# Fitting a Minibinder to a Tyrosine-Rich Surface

A surface that mixes aromatic rings, charges and an exposed strand poses several chemical problems at once. Its rings invite nonpolar contact, its charges need partners or water, and its backbone offers hydrogen bonds only to a well-aligned chain. The target here, a PLD phosphodiesterase domain-containing protein from the bacterial candidate phyla, presented such a surface to a 73-residue minibinder. The structures were computed and the binding outcomes inferred from them, with nothing measured.

Target sequence, possibly a single domain of the protein: MFSKSTLYDQDTFYRAFMRDLLHSKDEVIIESPFITEKRMRTLLPIFAKLRSRNVRIVINTRNPNEHDGDYYYQALNAIYELQALGVTVLYTAGHHRKLAILDRKVVYEGSLNILSFNDSCEIMRKIASEKAAKQLCAFIAIDRYARSK

Starting binder: MDPRQQPLASEVRAAMRRIERYFRRHPEDGDGNPAGLAALTPRQERRRLRRAKRAGPEVAAAFRHRVRRAHER

Binder helices 1 and 4 lay against the target helix bearing D70, Y72, Y73, L76 and Y80, while the binder's N-terminal segment ran beside target V89 and Y91. Each design was made from, and compared with, the best design up to that point, called the baseline. Replacements always refer to binder residues.

## Design 1: A61P and R68V

Both replacements fell in binder helix 4, where A61 rested against target Y72 and Y73, and R68 formed a salt bridge with target D70. Predicted binding went down sharply.

No reliable pose emerged. Proline lacks the amide hydrogen that a helix needs, and valine cannot pair with a carboxylate, so either could have been responsible.

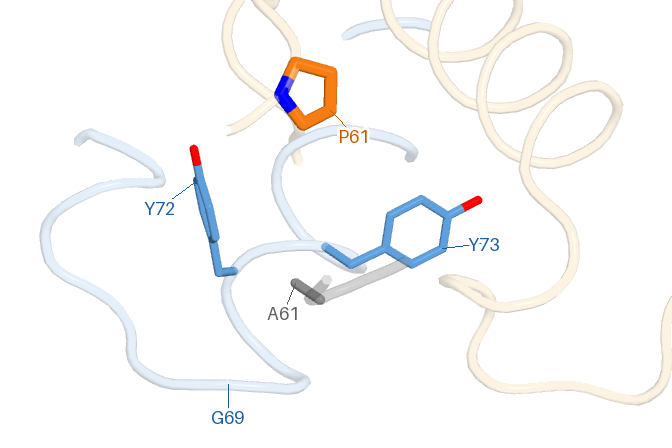
A61P laid onto the baseline pose near target G69, Y72 and Y73, with the old side chain gray, the new one orange and target residues blue. Dashes in these pictures mark polar contacts in a single prediction; the text follows the consensus of the predictions, so the two can differ.

## Design 2: E58S

Binder E58, also in helix 4, lay against target Y72. The predicted effect of E58S on binding was neutral.

Serine still touched Y72, suggesting that this contact required neither the length nor the charge of glutamate. The baseline was retained.

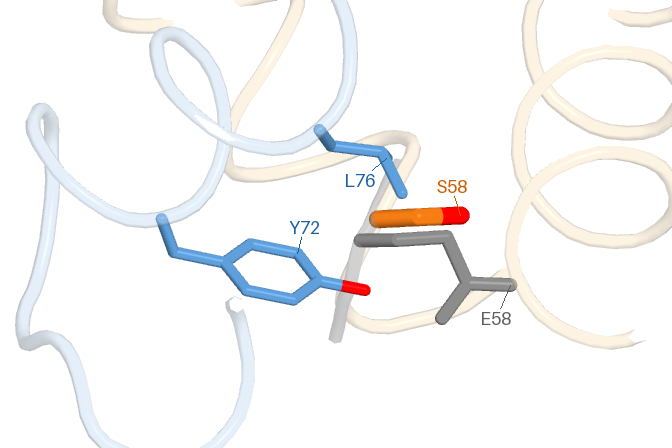
E58S beside target Y72 and L76.

## Design 3: R4L and A61V

Binder R4, in the N-terminal loop, contacted target T92 and A93 and hydrogen-bonded to the A93 backbone. Binder A61 met target Y72 and Y73. The binder bearing R4L and A61V underperformed the baseline in the prediction.

Its placement was uncertain. Leucine has no side-chain hydrogen-bond donor, and branched valine might have crowded the tyrosines, but these effects could not be separated.

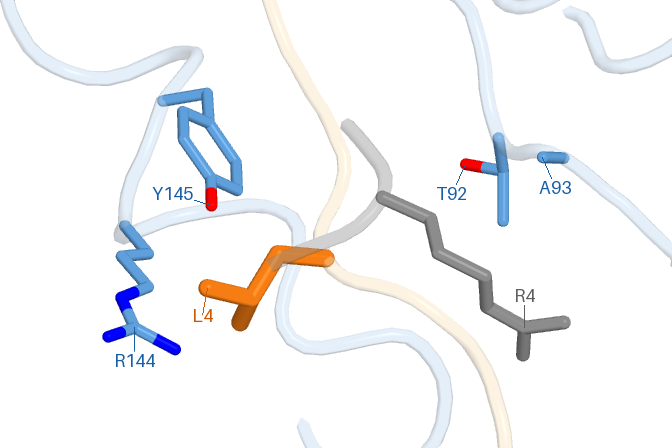
R4L near target T92, A93, R144 and Y145.

## Design 4: V12F and R68E

V12, in binder helix 1, sat among target L76, I79 and Y80, while binder R68 paired with target D70. Together, V12F and R68E seemed strongly unfavorable to predicted binding.

The model found no dependable arrangement. A phenyl ring might have overfilled the space around valine, and glutamate would be expected to repel D70. Either explanation was plausible.

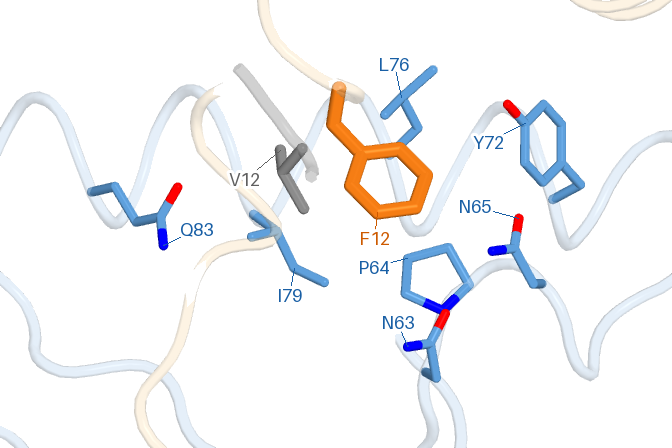
V12F among target residues including P64, L76, I79 and Q83.

## Design 5: I19L

Binder I19, farther along helix 1, touched target Y73. The binder with I19L was predicted to bind less well than the baseline.

The pose became uncertain, leaving no contacts to explain the loss. Because leucine and isoleucine differ only in where they branch, shape probably mattered here beyond hydrophobicity alone.

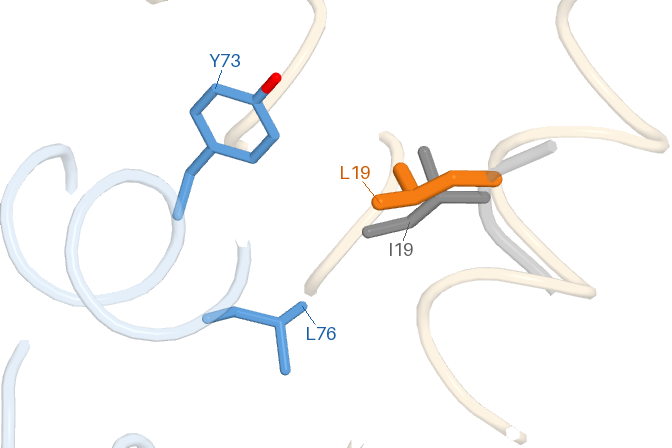
I19L beside target Y73 and L76.

## Design 6: A61E

This replacement put an acidic side chain where the methyl group of binder A61 met target Y72 and Y73. Predicted binding stayed about where it was.

The binder, however, adopted a different pose, in which E61 only grazed target G69. The result therefore did not show that glutamate fitted the original space. A61E was not carried forward.

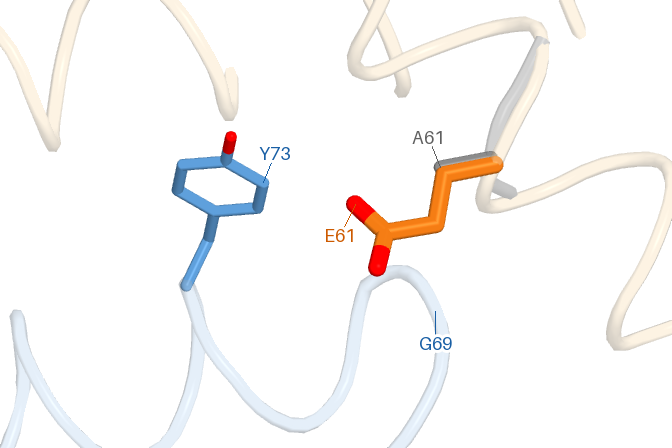
A61E near target G69 and Y73, with the baseline binder laid onto this design's pose.

## Design 7: V12Y

Tyrosine replaced binder V12 in the nonpolar patch formed by target L76, I79 and Y80. The computed effect on binding was negative.

No trustworthy pose was obtained. Since this replacement was made alone, it strengthened the suspicion from design 4 that an aromatic ring was too bulky for position 12.

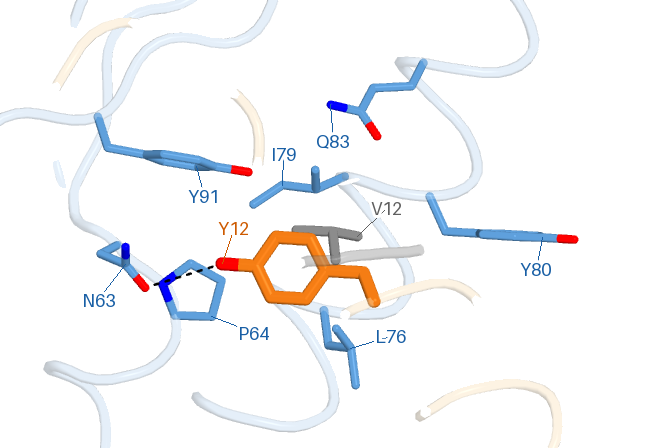
V12Y among target residues including L76, I79, Y80 and Y91.

## Design 8: R4E

R4E reversed the charge of the binder residue that contacted target T92 and A93. The binder bearing it was predicted to perform like the baseline.

E4 found no lasting partner, and the pose shifted so that binder R69 no longer lay close to the like charge of target R41. Relief of that repulsion may have offset the lost contacts, or R4 may have contributed little in the starting pose. The baseline kept arginine.

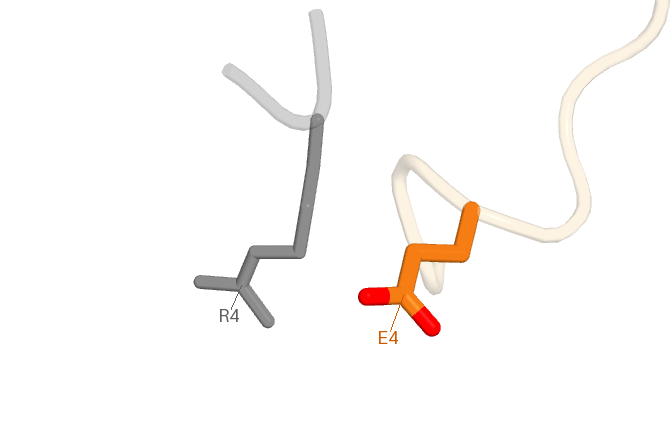
R4E with the baseline binder laid onto this design's pose and no target residue near enough to be drawn.

## Design 9: P7H and A9V

P7, in the binder's short strand, touched target Y145, and A9, at the start of binder helix 1, brushed target Q83. The pair P7H and A9V appeared highly unfavorable to modelled binding.

The binder could not be placed with confidence. Both replacements added bulk where strand gave way to helix, and valine favors helices less than alanine does, but the cause remained unresolved.

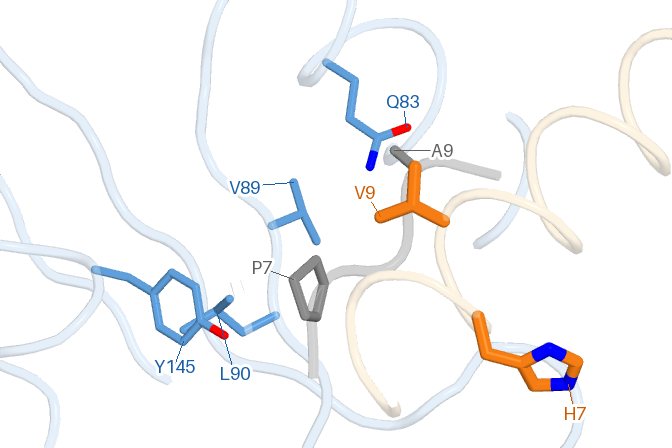
P7H and A9V laid onto the baseline pose near target Q83, V89, L90 and Y145.

## Design 10: A15K

Binder A15, in helix 1, made contact with target L76. The binder with A15K was predicted to outbind the baseline by a wide margin.

K15 still lay against L76. Elsewhere, binder R4 gained a hydrogen bond to the backbone of target I140, and binder R64 reached target G69. Lysine's methylene groups can cover a nonpolar neighbor while its charged tip stays in water, which may have helped seat the binder, although the contacts did not fully explain so large a gain. This design became the baseline.

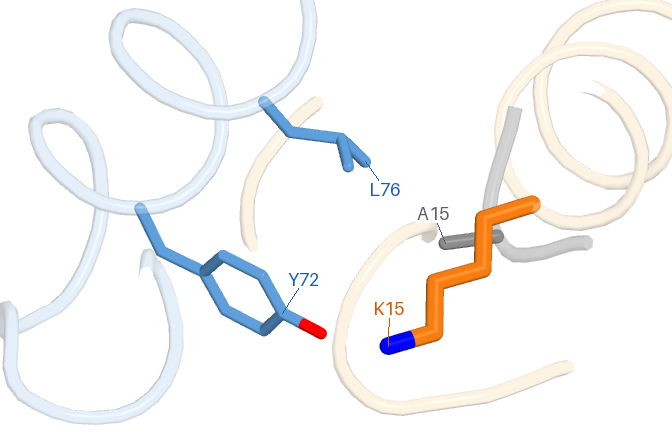
A15K beside target Y72 and L76.

## Design 11: P7A and L8S

In the new baseline, binder P7 lay against target V89 and Y91, and its backbone hydrogen-bonded to target Q83. Binder L8 only skimmed Q83. With P7A and L8S, predicted binding went up.

A7 preserved those contacts and added a backbone-to-backbone hydrogen bond with V89. S8 stayed marginal to the interface, and binder V12 gained contact with target L76. Alanine supplies the amide hydrogen that proline lacks, so better strand pairing was a likely reason, though the replacements were not tested separately. Both joined A15K in the baseline.

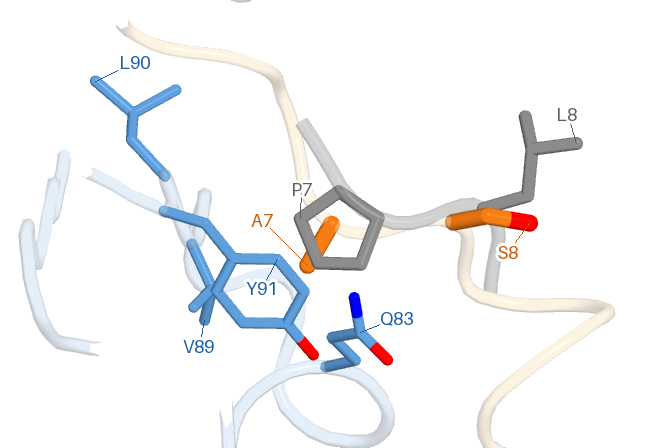
P7A and L8S beside target Q83, V89, L90 and Y91.

## Design 12: A61R

Binder A61, still touching target Y72 and Y73, was replaced with a long, basic residue. The predicted effect on binding was strongly negative.

R61 touched Y72 but not Y73, and binder R64 lost target G69. New contacts from binder D2 to target Y145 and binder M16 to Y73 did not compensate. The original pose probably left little room at position 61, consistent with glutamate having been tolerated only in a different pose.

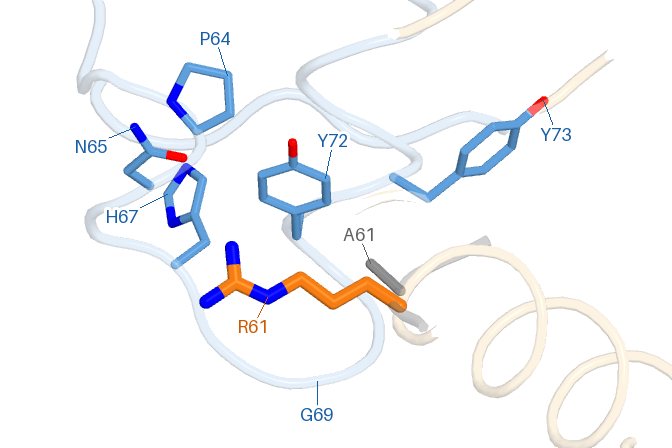
A61R among target residues including G69, Y72 and Y73.

## Design 13: R4A and A61V

By now binder R4 lay against target N60, T92 and Y145 and hydrogen-bonded to the backbones of target I140 and A141, despite the nearby positive charge of target R97. Binder A61 met target Y72 and Y73. The binder bearing R4A and A61V fell far short of the baseline in the prediction.

A4 touched target L90 and Y145 and made a backbone hydrogen bond to the latter, but lost arginine's bonds. V61 retained only Y72. Binder R66 gained a hydrogen bond to Y73, while binder R64 left target G69. Lost anchoring, crowding at position 61, or both could have accounted for the decline.

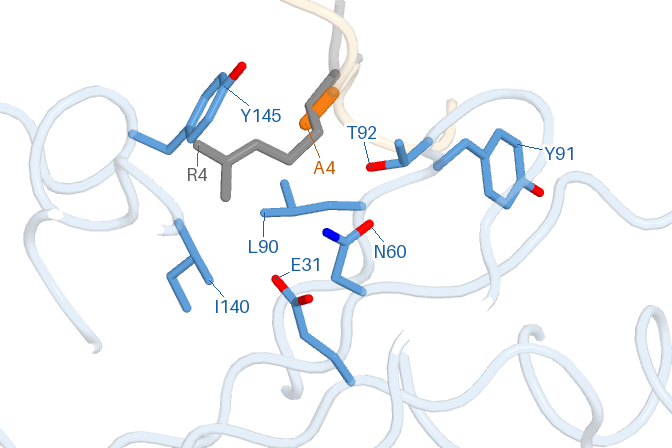
R4A among target residues including N60, L90, T92, I140 and Y145.

## Design 14: E58K and A62T

In binder helix 4, E58 rested on target Y72 and A62 on target Y73. Placed in the baseline, E58K and A62T seemed very unfavorable to computed binding.

Each new residue kept its tyrosine, and binder M16 and R66 gained contacts with Y73. However, binder A61 lost both rings and binder R64 lost target G69. This suggested that helix 4 had been displaced, though neither replacement could be singled out.

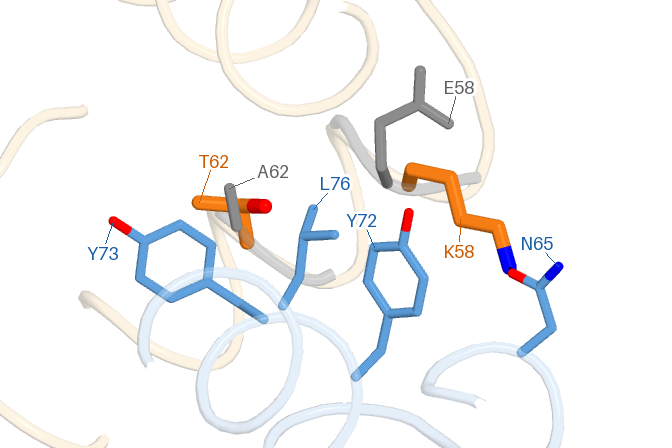
E58K and A62T near target N65, Y72, Y73 and L76.

## Design 15: R13Y

Binder R13, in helix 1, lay against target Y80. The binder with R13Y was predicted to match the baseline.

Y13 maintained that contact. Arginine and tyrosine can each present a flat face to an aromatic ring, which may have made them interchangeable here. R13 was kept.

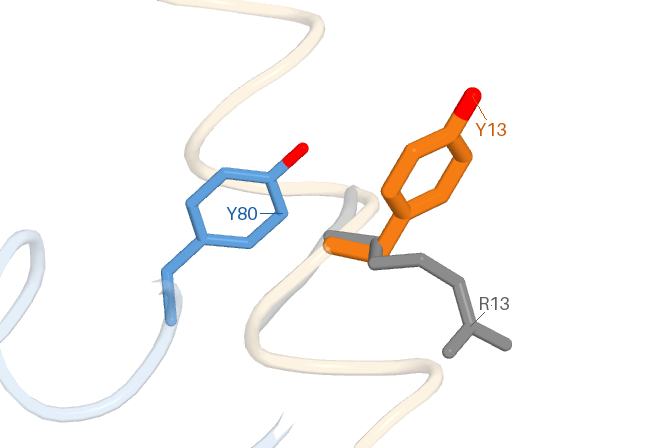
R13Y beside target Y80.

## Design 16: A7F and K15L

Binder A7 paired with the backbone of target V89, touched V89 and target Y91, and hydrogen-bonded to target Q83. Binder K15 covered target L76. With A7F and K15L, predicted binding dropped steeply.

F7 reached target P64 and kept Y91 and Q83, but lost V89. Binder R4 also lost target N60, and binder Q6 lost target L90, while L15 still touched L76. The ring may have pried the strands apart, although removing the previously beneficial lysine could also have been costly.

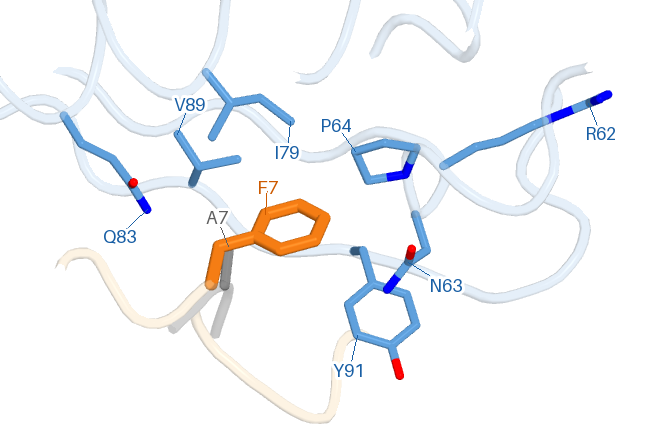
A7F among target residues including P64, Q83, V89 and Y91.

## Design 17: E58L

This replacement made binder E58, the neighbor of target Y72, nonpolar. Its modelled effect on binding was negative.

L58 touched both Y72 and target L76, but binder A61 lost target Y73 and binder R64 lost target G69. Since serine had been tolerated in the starting binder, lost charge alone was an unlikely cause. Leucine's added contact may instead have drawn helix 4 out of position.

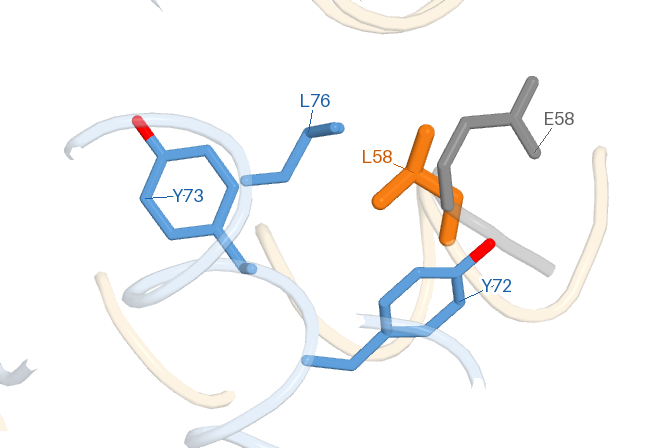
E58L beside target Y72, Y73 and L76.

## Design 18: A62M

Methionine replaced binder A62, whose methyl group met target Y73. The binder bearing A62M was predicted to underperform the baseline severely.

M62 still touched Y73, but binder A61 no longer did. Binder R64 lost target G69, and binder H65 lost its hydrogen bond to target E37. As may have happened with threonine in design 14, the larger side chain probably held helix 4 away from the target.

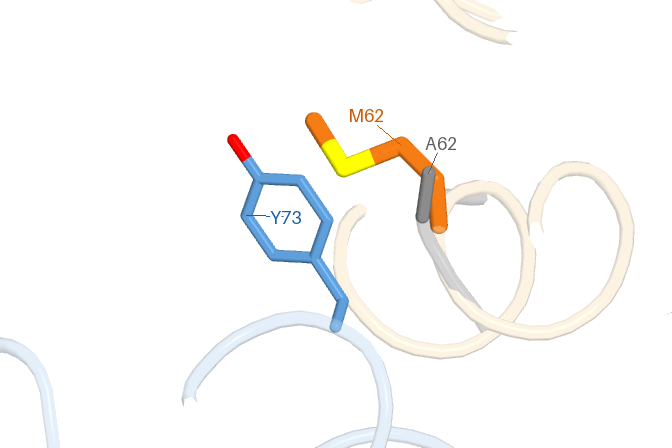
A62M beside target Y73.

## Design 19: A7M and V12I

Binder A7 lay along target V89 and Y91 and hydrogen-bonded to V89 and target Q83, while binder V12 touched target L76 and Y80. Together, A7M and V12I appeared strongly unfavorable to predicted binding.

M7 kept alanine's contacts and added target P64 and I79, and I12 also reached I79. The contacts did not explain the loss, although two enlarged side chains converging on I79 might have crowded each other.

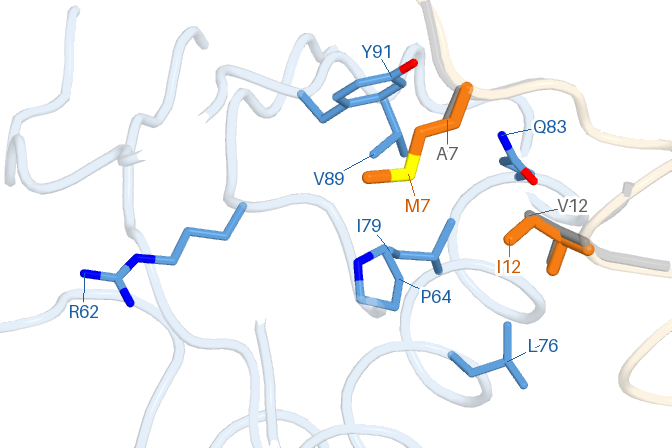
A7M and V12I among target residues including P64, L76, I79, V89 and Y91.

## What the target wanted from a binder

The best binder was design 11, which carried P7A, L8S and A15K. It had a confidently modelled interface and was predicted to bind far better than the starting binder.

Final binder: MDPRQQASASEVRAKMRRIERYFRRHPEDGDGNPAGLAALTPRQERRRLRRAKRAGPEVAAAFRHRVRRAHER

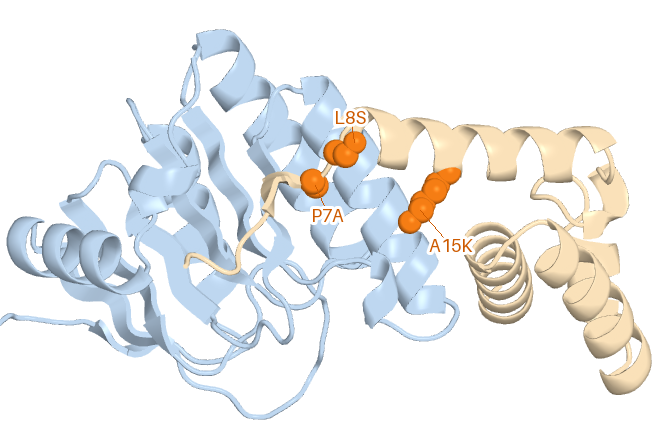
The final complex, with the target pale blue, the binder pale orange and the side chains that differ from the start as orange spheres.

Along the target's strand, the predictions favored backbone pairing, from binder Q5 to target Y91 and from binder A7 to target V89. Alanine at position 7, introduced with serine at 8, suited this arrangement, whereas designs with bulky residues at 7 fared poorly, always alongside a second replacement. Binder R4 reached the backbone of target I140 and A141, though its value in that pose was never isolated.

On binder helix 1, the predictions favored compact valine at 12 and lysine at 15 against target L76, with A15K the only replacement to help on its own. Binder M16 covered target L76, N77 and Y80, and isoleucine was preferred to leucine at 19, beside target Y73. Position 13 accepted arginine or tyrosine.

On binder helix 4, the predictions favored alanine at 61 and 62, close against the target's tyrosines, and glutamate or serine over leucine at 58. The best design also retained hydrogen bonds from binder H65 to target E37 and D70, and salt bridges from binder R68 to D70 and binder R69 to E37, none tested individually. The main feature to avoid was extra bulk at positions 7, 12, 61 and 62, where larger side chains never improved predicted binding, even when they touched more of the target.